# Refining a minibinder against ribonuclease VapC, step by step

The target is the ribonuclease VapC from Thermoprotei, and its partner is a 65-residue minibinder.

Target sequence: MIYIDSNAIIYLLHDIKPKSDLVIKYMAEHDEIFTSLRTIEEVSYILVRVKASQQYGARGVHDVRRVIDKHGLNFVLNDLIALRKLVNENNILVLNDTATIDEIHETMTSYKLLPGDAIIALTCKHYGISTILTFDSDFKRVPWLKVIP

Starting binder: MTPDERRQAAADKAFVDLIKGFRASDFNDPDLHRRFKGLVAEARRAMEAAGVDTSFVSLLDESAN

A model of the two together, with the target as the first chain:
Amino acid sequence: MIYIDSNAIIYLLHDIKPKSDLVIKYMAEHDEIFTSLRTIEEVSYILVRVKASQQYGARGVHDVRRVIDKHGLNFVLNDLIALRKLVNENNILVLNDTATIDEIHETMTSYKLLPGDAIIALTCKHYGISTILTFDSDFKRVPWLKVIP
Amino acid sequence: MTPDERRQAAADKAFVDLIKGFRASDFNDPDLHRRFKGLVAEARRAMEAAGVDTSFVSLLDESAN
């Protein structure tokens, strides 16, 4: 069992060589691949920000909201479809976030993590997932996680 | 660590910093925008040095024009 993080998903989704090949290699070495709604939200947000920036020059969330209000989300639909296809075709199971407020704040302070990373670490703990596929070295501080690569 | 291993680690760090930087740049504050453009530039430089494809990062450079 492994958990795949947002940076690894983005390498894979955009086929960023040679990192995408490395992600594929590690995914092939494990029977079960997990992510969570927290990670899906992060990837989806990045896709929205990138495409709004590319097509409309949007700089921050206020610009992005104006673009969406005026034009809807058609500018990013193909990217969101590609993300869903990647999840389905690789049999990635999307977990719910399970952490409590107290657990999140304790994990943040104990292991020097941003809140999103703490939530991911706690999802892994609660589902018994002990390996994370990420390029973020901050997860090396988490005693219940082995970081790959 | 070999020089190549250092370049790979630097590219990974710069890319992760960029990915996390999207939320830090949510506001249309000129300082936050400048810092975000710095993250884009650093990711491009570090990824090029490590032989990592920069096409994704280049999308963000082109939007500045």

The site on the target combines nonpolar side chains (I10, Y11, I16, I46, V50) with basic ones (K19, R49, R59) and an acidic patch (D117, D136, D138). The binder meets it mainly with helices 1 and 3 and nearby loops.

All structures here are predicted, and every change in binding is a computer model's estimate, not a measurement. Each step makes one or two replacements in the parent, the best design so far, and compares the variant with it.

## 1. F15L and M47G

Binder F15, in helix 1, rests against target N7, I10, Y11 and I16, while M47, in helix 2, only grazes target I16. The double variant shows far poorer predicted binding, so the parent stays.

L15 reaches only target Y11, and G47 makes no steady contact. Lost packing is a likely cause, but glycine may also destabilize helix 2, and this step cannot separate the two.

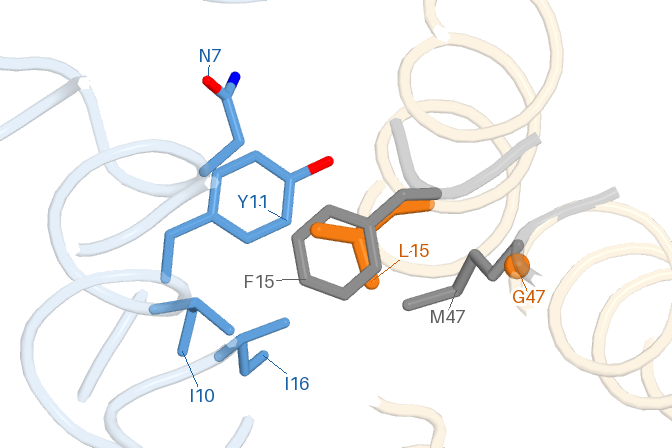
F15L and M47G near target N7, I10, Y11 and I16, with old side chains gray, new ones orange and target residues blue. Only one of the repeated predictions is pictured each time, with dashes for its possible hydrogen bonds; the text goes by what most predictions agree on, which may be fewer bonds.

## 2. F56T

Binder F56, in helix 3, lies against target I10, H14, I16 and V50. By the model's reckoning, the F56T variant is a far weaker binder than the parent, and it is dropped.

The model finds no reliable placement for it, so its contacts are unknown. A small, polar threonine probably cannot cover the largely nonpolar surface under the ring.

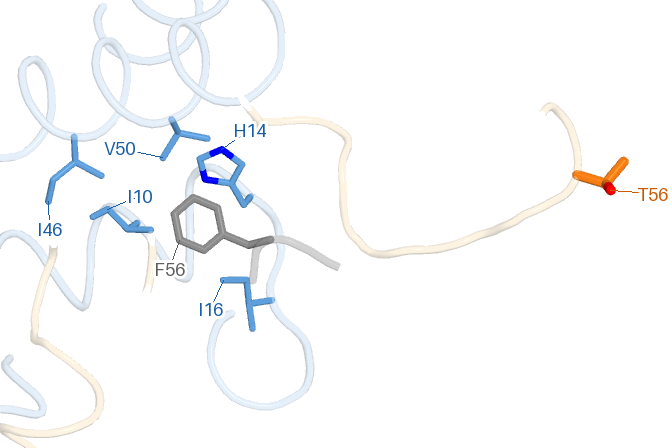
F56T, laid onto the parent's pose, with target I10, H14, I16, I46 and V50.

## 3. F15V

Valine replaces the binder ring that spans target N7, I10, Y11 and I16. The variant's binding is assessed as far weaker than the parent's in the model, and it is set aside.

V15 touches only target Y11, and binder V16 loses target N7, although binder I19 picks it up. Valine is nonpolar but seems too short to fill this space.

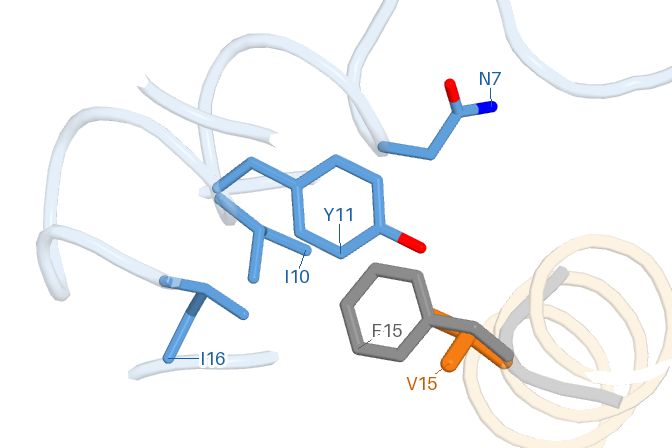
F15V with target N7, I10, Y11 and I16.

## 4. A11K and F56L

Binder A11, in helix 1, just brushes target Y11, and F56 covers target I10, H14, I16 and V50. Following A11K and F56L, the binder is expected to bind much less tightly, so neither is kept.

Its position on the target is too uncertain to read contacts from. Losing the ring may be responsible, but so may the long, charged lysine.

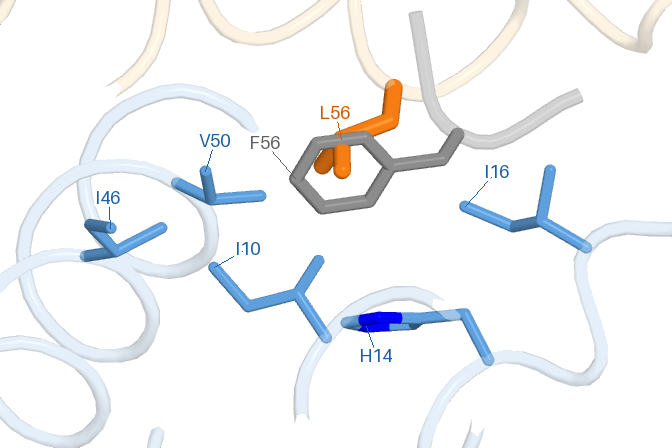
F56L with target I10, H14, I16, I46 and V50.

## 5. I19L and R23A

Both positions are in binder helix 1. I19 contacts target I10 and I46. R23 leans on target Y45 and forms a salt bridge with E41, but sits near the like charge of target R38. The double variant shows far better predicted binding and becomes the parent.

L19 adds target N7 to its contacts. A23 keeps target Y45, and its backbone hydrogen-bonds to target R49. In the following loop, binder F27 gains backbone hydrogen bonds with target R59, while binder S25 and D26 each lose a hydrogen bond. Relief of charge repulsion or a better fit of leucine could explain the gain, and neither replacement can be credited alone.

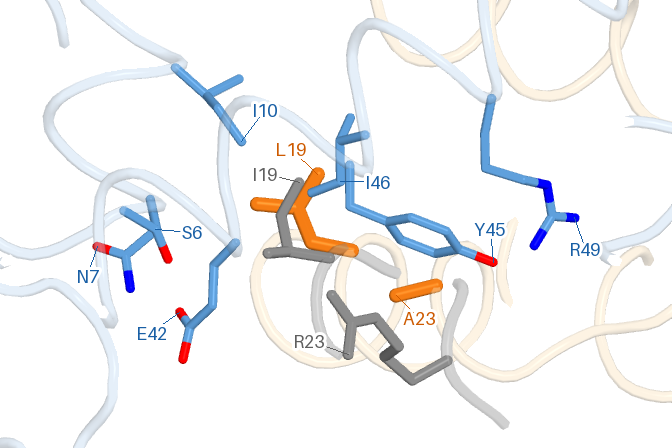
I19L and R23A with target N7, I10, Y45, I46 and R49.

## 6. S63L

Binder S63, in helix 3, makes a backbone hydrogen bond to target S53. By the model's reckoning, the S63L variant is a stronger binder, and it takes over as parent.

L63 nestles against target V50, S53 and Q54, although binder L19 and F22 lose touch with target I46. The new packing need not be the cause: leucine is also less polar than serine and favors a helix more, which may steady this end of the binder.

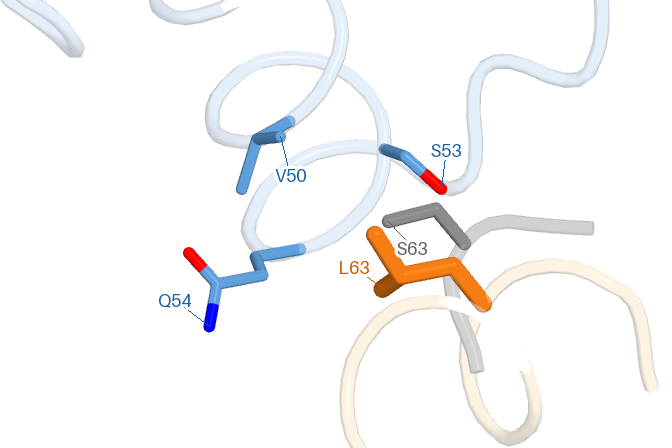
S63L with target V50, S53 and Q54.

## 7. F15L

In the current parent, binder F15 contacts target I10, Y11 and I16. With F15L alone, computed binding is weaker than the parent's, and phenylalanine stays.

L15 again retains only target Y11. With no second replacement involved, the loss can be assigned to this position, where leucine apparently lacks the reach of a flat ring.

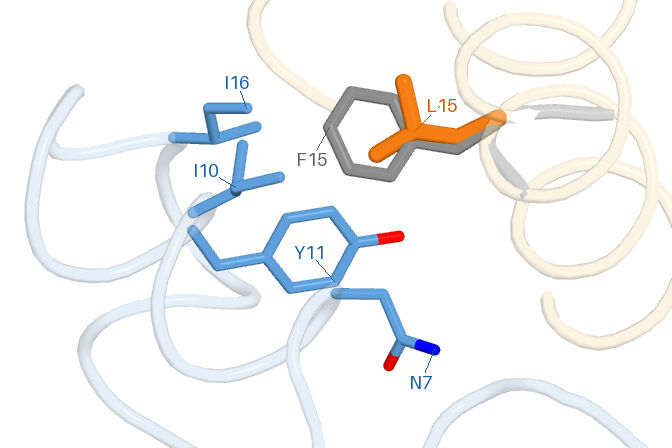
F15L with target N7, I10, Y11 and I16.

## 8. V16F and L19Y

In helix 1, binder V16 sits against target N7, F135 and D136, and L19 against target N7 and I10. Following V16F and L19Y, the binder is predicted to hold the target much less tightly, and both are discarded.

F16 trades target F135 for Y11, while Y19 hydrogen-bonds to target S6 and touches I10 and I46. Binder K20 loses its salt bridges with target D136 and D138. The two added rings may crowd helix 1 away from the acidic patch.

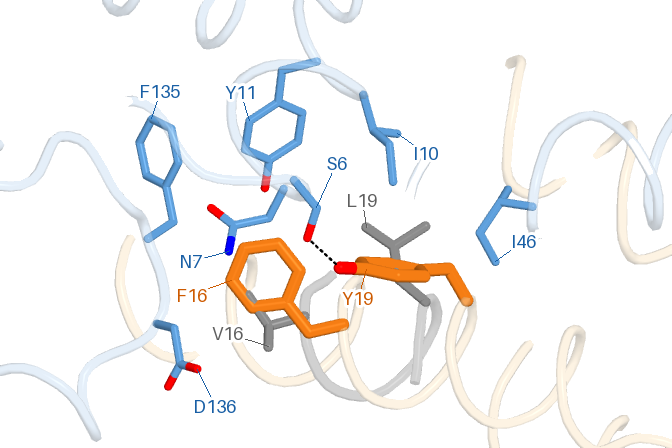
V16F and L19Y with target S6, N7, I10, Y11, I46, F135 and D136.

## 9. F15V and V16K

Binder F15 covers target I10, Y11 and I16, and its neighbor V16 meets target N7, F135 and D136. This variant shows far poorer binding in the model, leaving the parent in place.

V15 keeps only target Y11. K16 forms salt bridges with target D136 and D138, but binder K20 loses those same partners, so the pairing merely changes hands. F15V was harmful alone in step 3, which leaves the lysine's own effect unclear.

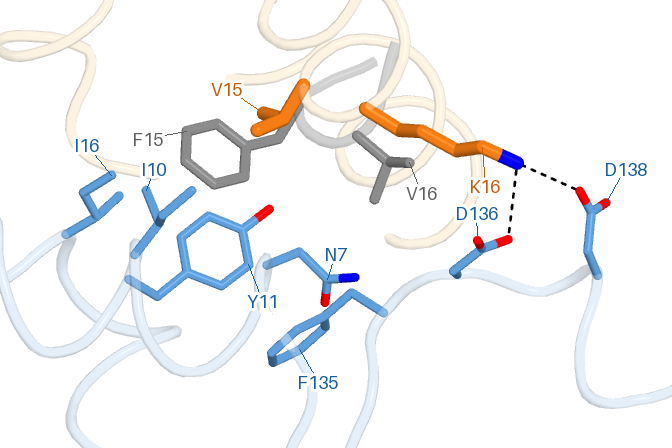
V16K and F15V with target N7, I10, Y11, I16, F135, D136 and D138.

## 10. L19Y

Tyrosine alone now replaces binder L19, which contacts target N7 and I10. The model rates the L19Y variant a weaker binder than the parent, so leucine remains.

Y19 hydrogen-bonds to target S6 and the backbone of N7, and packs against N7, I10 and I46. Meanwhile, binder K20 loses target D138, and binder N28 loses target D63. Making room for the larger side chain plausibly costs more than its new contacts return.

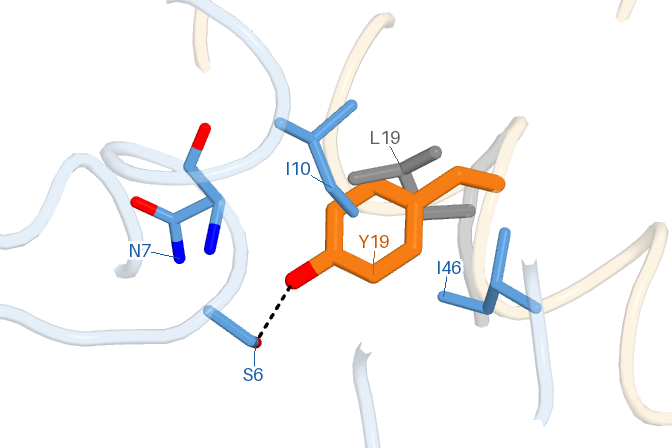
L19Y with target S6, N7, I10 and I46.

## 11. D53E

Binder D53, in a loop, pairs its backbone with that of target K17. The D53E variant's predicted binding is about on par with the parent's, and it is not adopted.

E53 keeps that bond and adds packing and another hydrogen bond to target K17. The backbone pairing, available to either acid, is probably what counts.

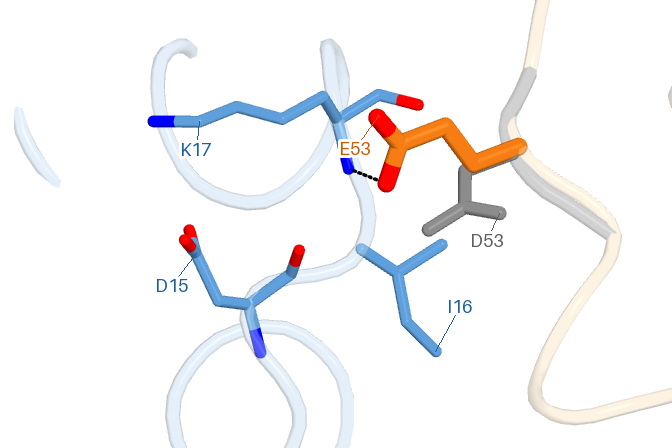
D53E with target D15, I16 and K17.

## 12. F15W and S25D

Binder F15 rests on target I10, Y11 and I16, and S25, in the loop after helix 1, hydrogen-bonds to target R49. Following F15W and S25D, the binder is expected to bind less tightly, so the parent stands.

W15 preserves the packing and adds a hydrogen bond to the backbone of target N7. D25 hardly reaches target R49 despite their opposite charges. Either the lost serine bonds or the bulk of tryptophan could be at fault.

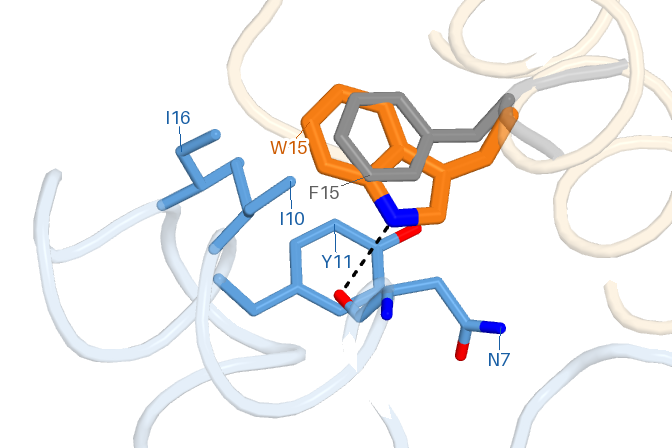
F15W with target N7, I10, Y11 and I16.

## 13. F27L

Binder F27, in the same loop, lies against target R59 and hydrogen-bonds to it through the backbone. The F27L variant shows essentially unchanged predicted binding and is not carried forward.

L27 makes the same contacts, which suggests that this position works through its backbone and needs no ring.

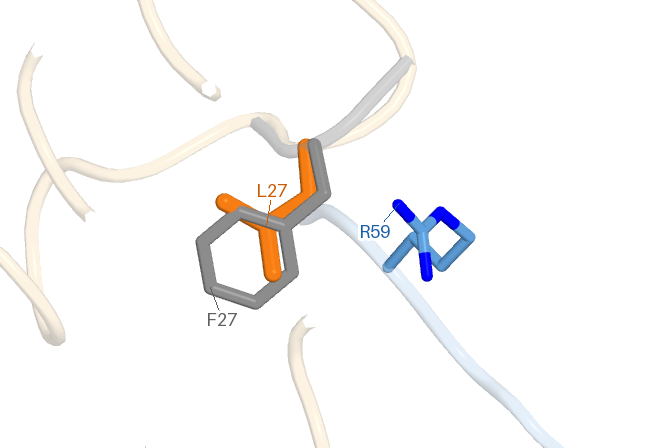
F27L with target R59.

## 14. F22M

Binder F22, late in helix 1, presses on target R49 and V50. By the model's reckoning, the F22M variant is a far weaker binder, and phenylalanine is retained.

M22 keeps both contacts and adds target I46 and a backbone hydrogen bond to R49. However, binder A23 and S25 lose hydrogen bonds to that arginine. A rigid ring may hold this region in place better than flexible methionine can.

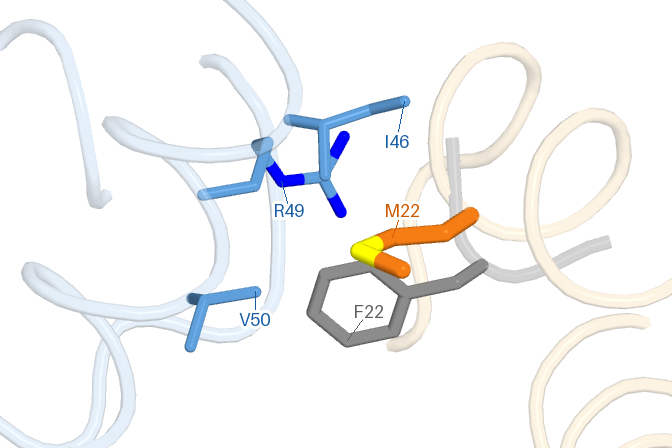
F22M with target I46, R49 and V50.

## 15. V52L

Binder V52, in a loop, touches target P18 and K19. For the V52L variant, modelled binding is far weaker than the parent's, so valine stays.

L52 touches the same residues, and the contacts do not explain the drop. Perhaps the longer side chain strains the loop.

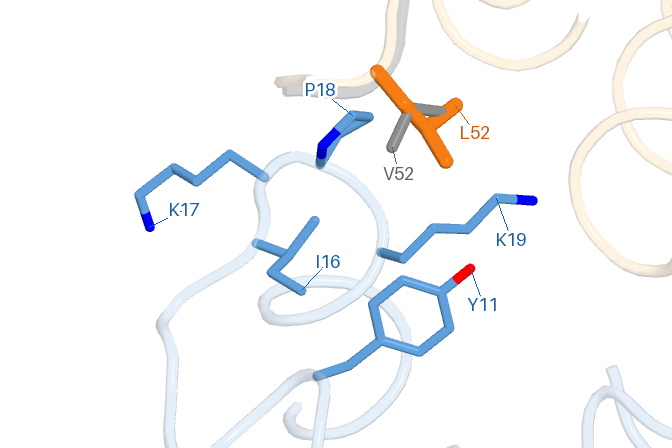
V52L with target Y11, I16, K17, P18 and K19.

## 16. F56M

Binder F56 now contacts target I10, H14 and I16. Following F56M, the binder is predicted to bind less tightly, and the parent is kept.

M56 reaches the same residues, so lost partners are not the explanation. A broad, rigid ring probably covers them more snugly than a thin chain does.

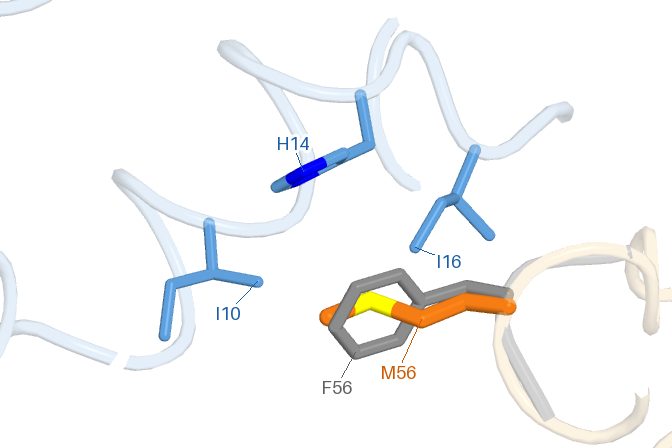
F56M with target I10, H14 and I16.

## 17. N65D

N65, the binder's last residue, makes a backbone hydrogen bond to target R59. The N65D variant shows about the same computed binding, and the parent does not change.

D65 keeps that bond but gains no salt bridge. This terminal side chain is probably too exposed to matter.

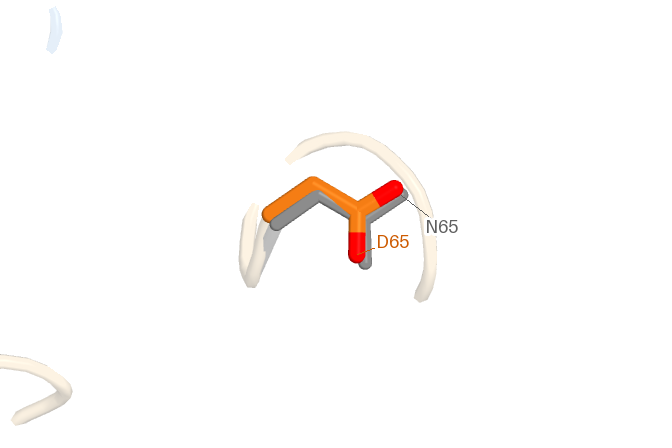
N65D, with no target residue close enough to be drawn.

## 18. L63A

Binder L63 lies against target V50, S53 and Q54. The model judges the L63A variant about as good a binder as the parent, which is retained.

A63 gives up that packing for a backbone hydrogen bond to target S53, and binder L19 regains target I46. The gain in step 6 therefore seems to owe less to leucine's bulk than to replacing serine with a nonpolar, helix-favoring residue.

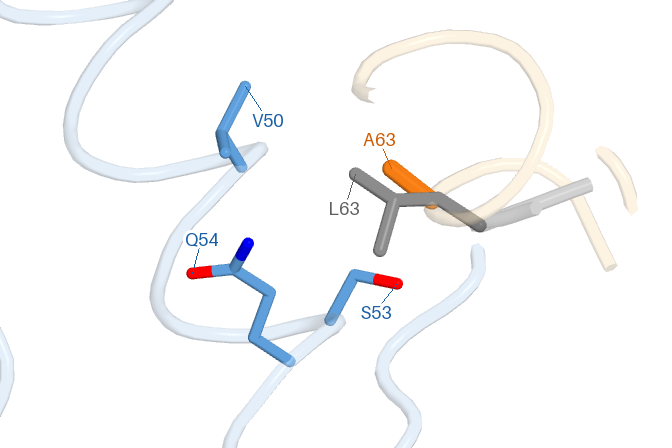
L63A with target V50, S53 and Q54.

## What the target wants from a binder

The best design is the parent from step 6, carrying I19L, R23A and S63L. Its modelled interface is confident, and its predicted binding is far better than that of the start.

Final binder: MTPDERRQAAADKAFVDLLKGFAASDFNDPDLHRRFKGLVAEARRAMEAAGVDTSFVSLLDELAN

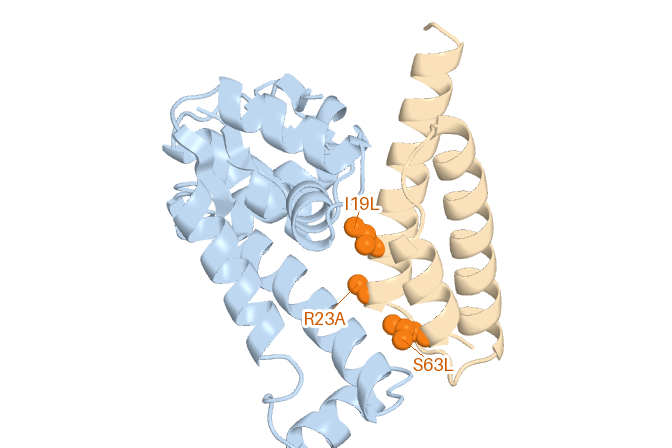
The whole final complex, with the target pale blue, the binder pale orange and side chains that differ from the start as orange spheres.

The predictions favor phenylalanine at binder positions 15 and 56, around target I10 and I16, and at 22, against target R49 and V50. They also favor valine over leucine at binder 52, leucine at 19 together with alanine at 23, and a nonpolar helix former at 63.

Around this core, the preferred design keeps binder K20 paired with target D136 and D138, and its loops hydrogen-bonded to target K17, R49 and R59. Binder positions 27, 53 and 65 bond through the backbone and tolerate the similar side chains tried.

The predictions argue against swapping the three core rings for smaller or more flexible side chains, and against enlarging positions 19 or 52. Added contacts alone are a poor guide on this target, where a side chain's shape and its effect on its neighbors appear to matter more.